Engineer: The target is a HEPN domain-containing protein from Alphaproteobacteria: MAILNPEHLFQQAEQLIVPPAAGPPRQVNIRRAISAAYYGLFHATQIAAADQFVGKTKQGTPLYALGYRSVDHRDLRLLCEEVKKSKLSAKYLPFAPSGSFGANLQAFAFAVLELQEKRHEADYNPMIRVKSLDAQAAIRMARAALTRFEAARTQSQDAFLTLLTLLLFPPR

The starting nanobody is: EVKLVESGGGLVQPGGSLRLSCAASGSTVSFFILGWYRQTPGKQRDLVADISDSGGTDYGDSVKGRFTISRDNTKNTVYLQMNSLKPEDTAVYYCYGFDTKFIDYWGQGTQVTVSS

Predicted complex (target, then binder):
């Protein structure tokens, strides 16, 4: 099983918007760069969940692949909509350490929501013209969000574990 | 255009307290995160504390329980209350801002020295 490195997806996004010899990058490349930026961040969450609940040493096994693919875009979006709140809903409040997920995960959640929206527009809305600067901003946002996510792993371990748990096991 | 201005640094004895302030000026930029990093010579900047516009906080391990971060969104200002200061807290403290477009901003830094 080939696990994609999030950094390679960010690098792919950057390469797609390198200006050609004449004119700006093509619209298809700019739009794909935004999608790759989001996917790099999404892939990082899949890896984190599988690493946490199956184990890094189990990469390449069917059990790891199950944990990895159990993360989906809708569940991530719904969780992030809650994580960014200043006051958690009654459904999620019992699980949050200290009543919030902290600044790192709130910034991460904001970025996920923004990037999902940008990706959706870039993938499905033919009526917009996406600028190279928009893709540059999306890549910067995705890289910064991953940095915040990784900082939470070490600085806010209880909140980070809670996030991964709720991602795989959303309350009903 | 956007400028982060620190204040409140200085010399203090071990066990003492200082309060740092940082005001953002000259812009309508909305800061998602405001915070503080510190740096000693030859080392990279380490997180001291940050706080989101929603009130979520993060602290570096070495300052948990001794330092408290707060912000006043109406003044676009962040504060760091530093209690029980140790010689190891001696560093240049940089105000840090992270706006809603995920652009980083840094202050010029203020020296904090904890010494007898």

Analyst: Every structure and outcome here reflects a computational prediction, with nothing measured in a lab.

Engineer: Numbering each chain sequentially, the first round gives the binder glycine in place of Ser54 and glutamate in place of Asp58. Ser54 hydrogen-bonds to the target's Lys84 backbone and rests against Ser86; Asp58 bonds to the target's Ala103, Asn104 and Ser156. What does this do to predicted affinity?

Analyst: It reduces it sharply. No reliable binding arrangement emerges, and neither change can be blamed separately.

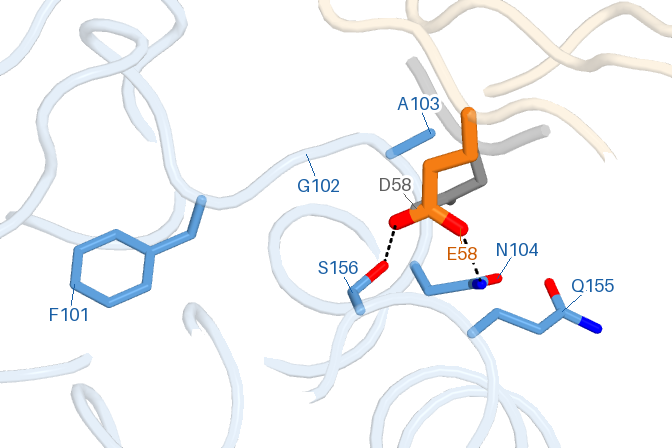
Glutamate in place of Asp58, with the old side chain gray, the new one orange, and target residues including Ala103, Asn104 and Ser156 blue. The close-ups each come from a single predicted structure, whose polar contacts are dashed; a bond that most other predictions lack is treated as absent in the text.

Engineer: Next come leucine in place of Ile33, which touches target Ala103 and Arg148, and aspartate in place of Ser54. Would this variant improve on the starting design?

Analyst: No, it is a large predicted setback, with no dependable placement. Aspartate might seem suited to the nearby target lysines, but the pairing hides its individual effect.

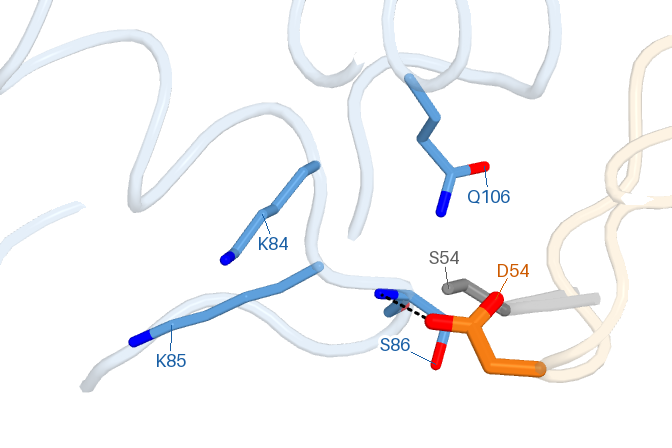
Aspartate in place of Ser54, near target Lys84, Lys85 and Ser86.

Engineer: The binder's Asp104 has no steady target contact. Is binding weaker or stronger with glutamate in its place?

Analyst: Weaker, by prediction, and the docking becomes uncertain. The contacts don't explain why.

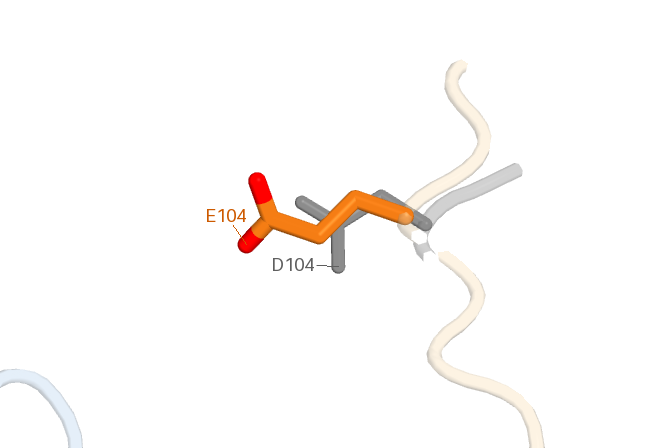
Glutamate in place of Asp104, with no target residue close enough to draw.

Engineer: The binder's Thr100 only grazes target Phe110 and Met141. In which direction does glycine in its place push binding?

Analyst: Steeply downward in the model, leaving no convincing complex. Glycine may loosen CDR3, the binder loop that also carries Phe102 into contact with the target's helices.

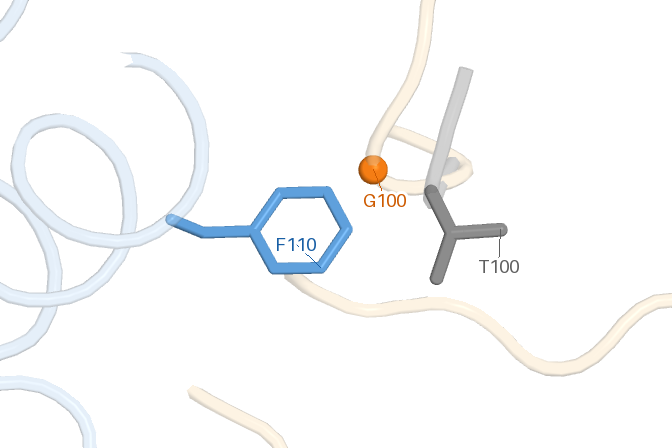
Glycine in place of Thr100, overlaid on the earlier design's pose beside target Phe110.

Engineer: Is binding diminished with asparagine in place of Asp58, which bonds to the target's Ala103 and Asn104 backbone and to the Asn104 and Ser156 side chains?

Analyst: Yes, predicted binding is greatly diminished, and no clear fit appears. Asparagine keeps the size but loses the charge and trades an acceptor oxygen for a donor group, probably a poor match for backbone NH groups.

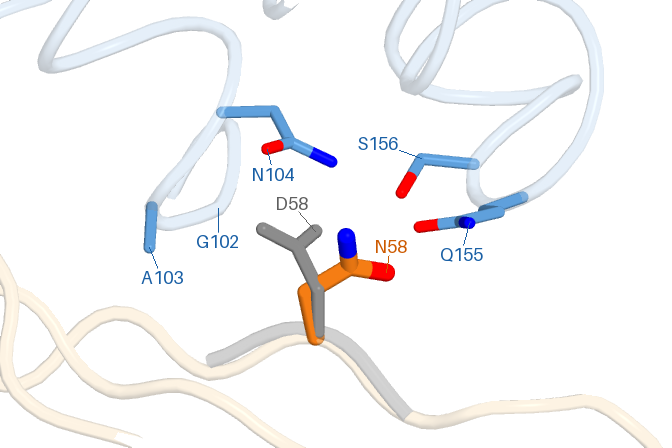
Asparagine in place of Asp58, overlaid on the earlier pose near target Ala103, Asn104 and Ser156.

Engineer: Now take leucine in place of Asp50, which forms a salt bridge with target Arg148, and methionine in place of Thr100, beside target Phe110 and Met141. What happens to affinity?

Analyst: Predicted affinity rises greatly, and this becomes the current lead. Leu50 only brushes target Ala103, Asn104 and Arg148, and Met100 touches as lightly as threonine, so contacts don't explain the gain. Leucine may be cheaper to bury than a charge, but either change could be responsible.

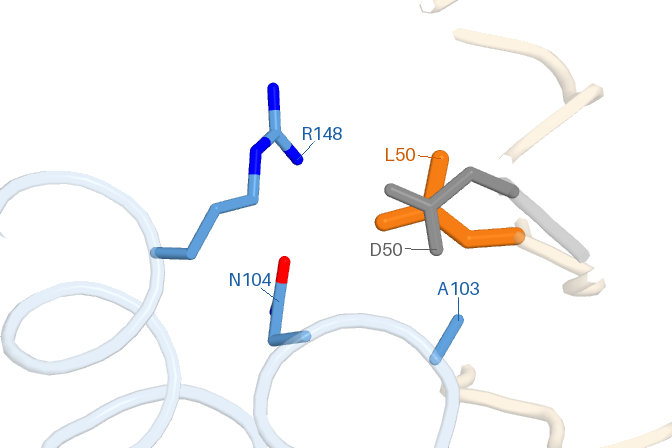
Leucine in place of Asp50, near target Ala103, Asn104 and Arg148.

Engineer: Consider serine in place of Gly56, whose backbone bonds to target Gln106, and aspartate in place of Tyr96, which bonds to and lies against target Arg148. Would that improve on the current lead?

Analyst: No, a major setback is predicted, with no settled arrangement. Serine might strain a turn, or aspartate might fall short of tyrosine's reach; this round cannot separate them.

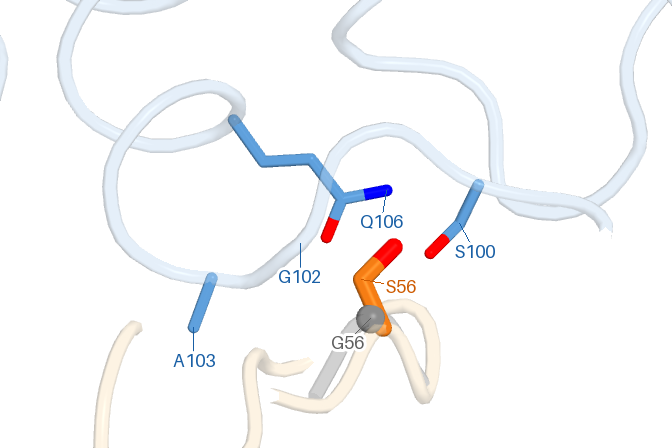
Serine in place of Gly56, overlaid on the earlier pose near target Ala103 and Gln106.

Engineer: In the current lead, Asp58 keeps its hydrogen bonds and nestles against target Gly102, Ala103 and Asn104. Weaker or stronger with valine in its place?

Analyst: Much weaker, as modelled, and without a trustworthy fit. Valine's side chain cannot hydrogen-bond, which likely leaves those polar target groups unsatisfied.

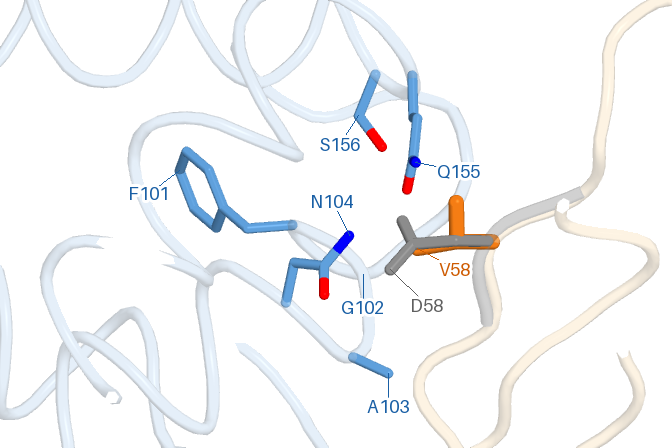
Valine in place of Asp58, overlaid on the earlier pose near target Ala103, Asn104 and Ser156.

Engineer: Next are methionine in place of Ile33, against target Ala103 and Arg148, and tryptophan in place of Phe102, which sits among target Ala107, Phe110, Ala111, Met141, Ala144 and Ala145. Which way does binding move?

Analyst: Far downward in the prediction, with the binder's position unresolved. Tryptophan may overfill that alanine-lined hollow, though methionine could also be at fault.

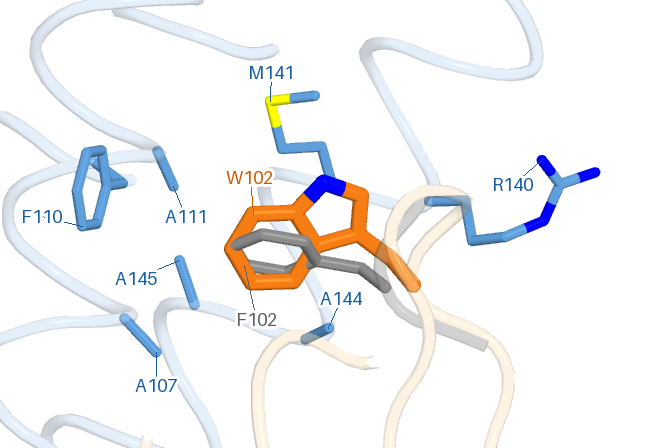
Tryptophan in place of Phe102, among target Ala107, Phe110, Met141 and Ala144.

Engineer: Leu50 skims target Ala103, Asn104 and Arg148, and the binder's Thr57 skims target Ser100, Gly102 and Ala103. Is binding diminished with phenylalanine in place of Leu50 and isoleucine in place of Thr57?

Analyst: Yes, computed binding falls heavily, and no firm docking results. Added bulk at either position may crowd the surface around target Ala103.

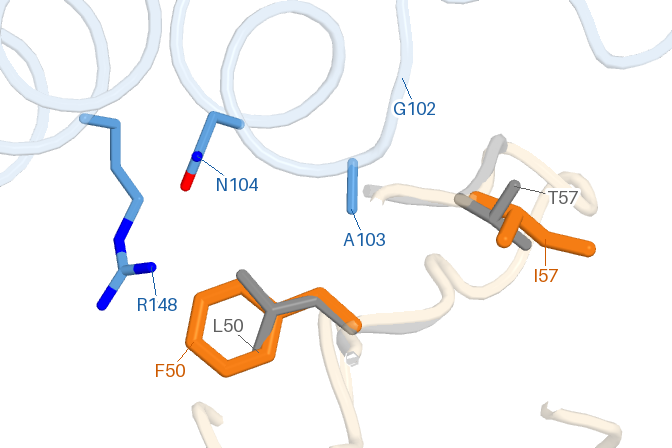
Phenylalanine in place of Leu50 and isoleucine in place of Thr57, overlaid on the earlier pose near target Ala103, Asn104 and Arg148.

Engineer: What happens to affinity with serine in place of Asp58, the hub of those hydrogen bonds, and isoleucine in place of Met100, lightly touching target Phe110 and Met141?

Analyst: Expected affinity drops sharply, with no reliable complex. Serine is probably too short to span aspartate's partners, although isoleucine may contribute.

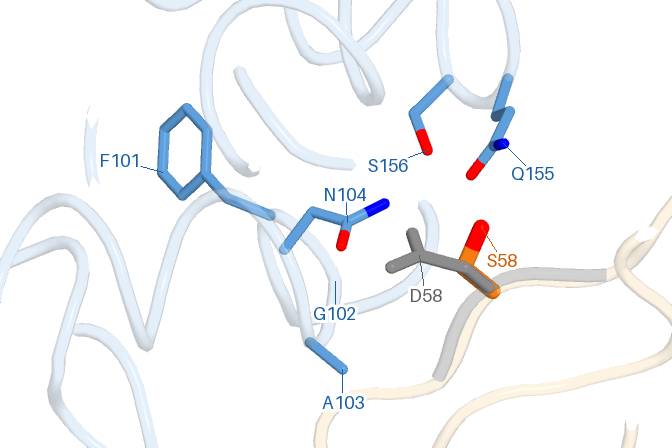
Serine in place of Asp58, overlaid on the earlier pose near target Ala103, Asn104 and Ser156.

Engineer: Take tyrosine in place of Phe32, which lies against target Gln106, Ala107 and Phe110, and asparagine in place of Tyr96, a partner of target Arg148. Would switching improve our binder?

Analyst: No, it is a predicted setback. Tyr32 keeps the ring's contacts and adds a bond to the target's Gln106 backbone, but Asn96 hardly reaches Arg148, which the binder's Phe98 now touches. The binder also loses an Asp58 bond to target Asn104 and Phe102's contact with target Ala107. The losses plausibly outweigh the gains.

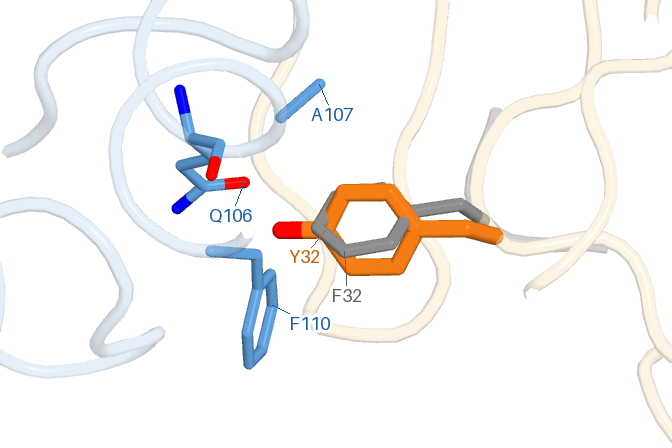
Tyrosine in place of Phe32, beside target Gln106, Ala107 and Phe110.

Engineer: Weaker or stronger with alanine in place of Ser54, which bonds to the target's Lys84 backbone and touches Ser86?

Analyst: Stronger in the prediction, making this the current lead. Ala54 gives up the bond but still meets Ser86, and the binder's Phe98 gains contact with target Arg148. Perhaps serine's bond barely repays the cost of shedding water, while alanine fits without glycine's flexibility or aspartate's charge.

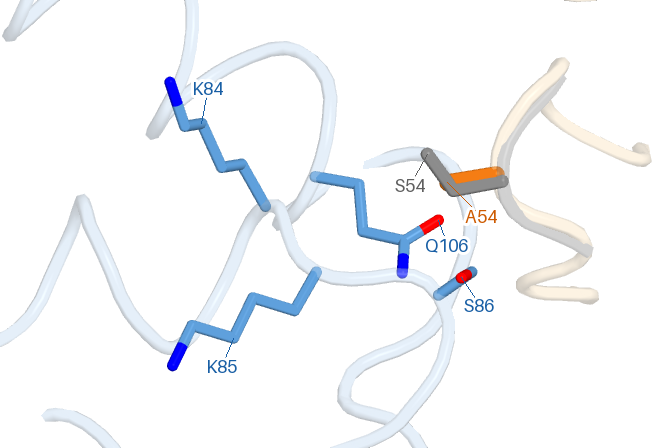
Alanine in place of Ser54, near target Lys84 and Ser86.

Engineer: Now comes asparagine in place of Asp53, which has no steady contact, with glutamate in place of Asp104, which now grazes target Arg148. In which direction does binding go?

Analyst: Upward, as computed, and both changes join the current lead. Glu104 forms a salt bridge with Arg148, while Asn53 still lacks a steady partner. The binder's Met100 settles against target Phe110, and its Ile33 and Tyr96 stop pressing on Arg148. Glutamate alone hurts the starting design, so any benefit seems to depend on context, perhaps Asn53 or the removal of Asp50 as a rival for that arginine.

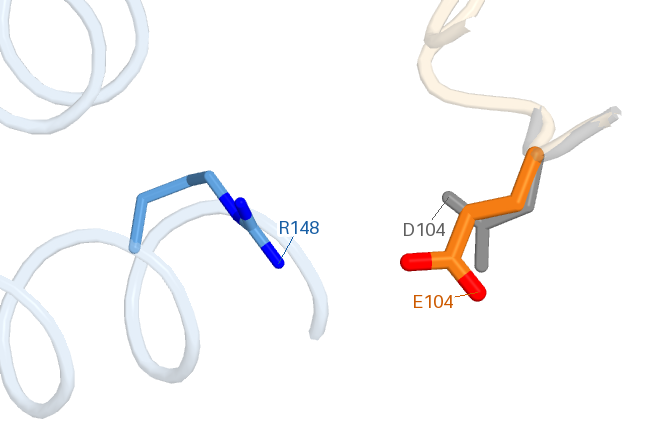
Glutamate in place of Asp104, beside target Arg148.

Engineer: Is binding diminished with valine in place of Ile33, now resting on target Ala103, and glutamate in place of Asp58, still bonded to target Ala103, Asn104 and Ser156?

Analyst: No, predicted binding is about the same, so the current lead stays. Val33 only brushes target Ala103 and Ala107. Glu58 retains bonds to Ser156 and the Asn104 backbone, suggesting a longer carboxylate can serve in this setting.

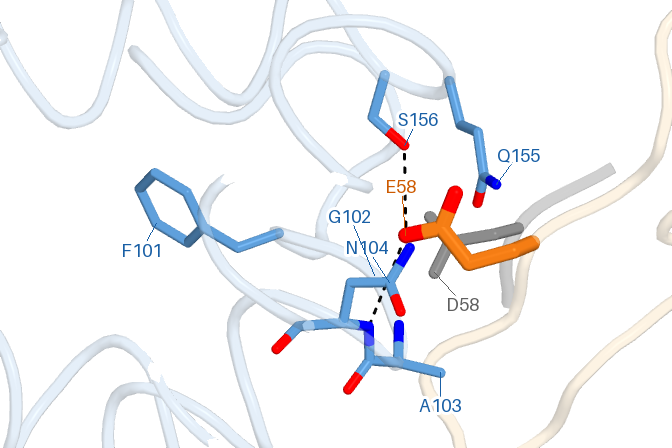
Glutamate in place of Asp58, near target Ala103, Asn104 and Ser156.

Engineer: Which design comes out best overall?

Analyst: The one carrying Leu50, Asn53, Ala54, Met100 and Glu104, predicted to bind far better than the start, with a confidently modelled interface: EVKLVESGGGLVQPGGSLRLSCAASGSTVSFFILGWYRQTPGKQRDLVALISNAGGTDYGDSVKGRFTISRDNTKNTVYLQMNSLKPEDTAVYYCYGFDMKFIEYWGQGTQVTVSS

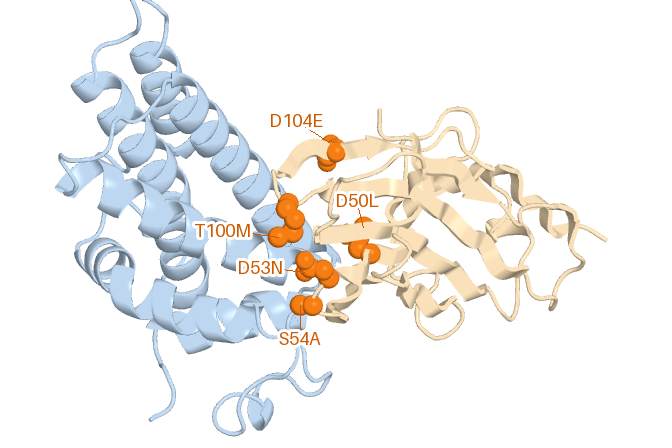
The final complex, with the target pale blue, the binder pale orange, and side chains that differ from the start as orange spheres.

Engineer: What does this target want from a binder?

Analyst: The predictions favor aromatic rings against its helices: binder Phe102 in the hollow by target Phe110 and Met141, Phe32 over target Ala107, and Phe98 against target Ala144 and Arg148. They favor a carboxylate at binder position 58, facing target Asn104 and Ser156, and a small alanine at 54. In the binder, Leu50 with Met100 helps as a pair, as does Asn53 with Glu104, which supplies a negative charge for target Arg148.

They disfavor neutral replacements for binder Asp58 and glycine at 100. Larger side chains at 50 or 102 and shorter ones at 96 also look risky, though that evidence comes only from paired changes.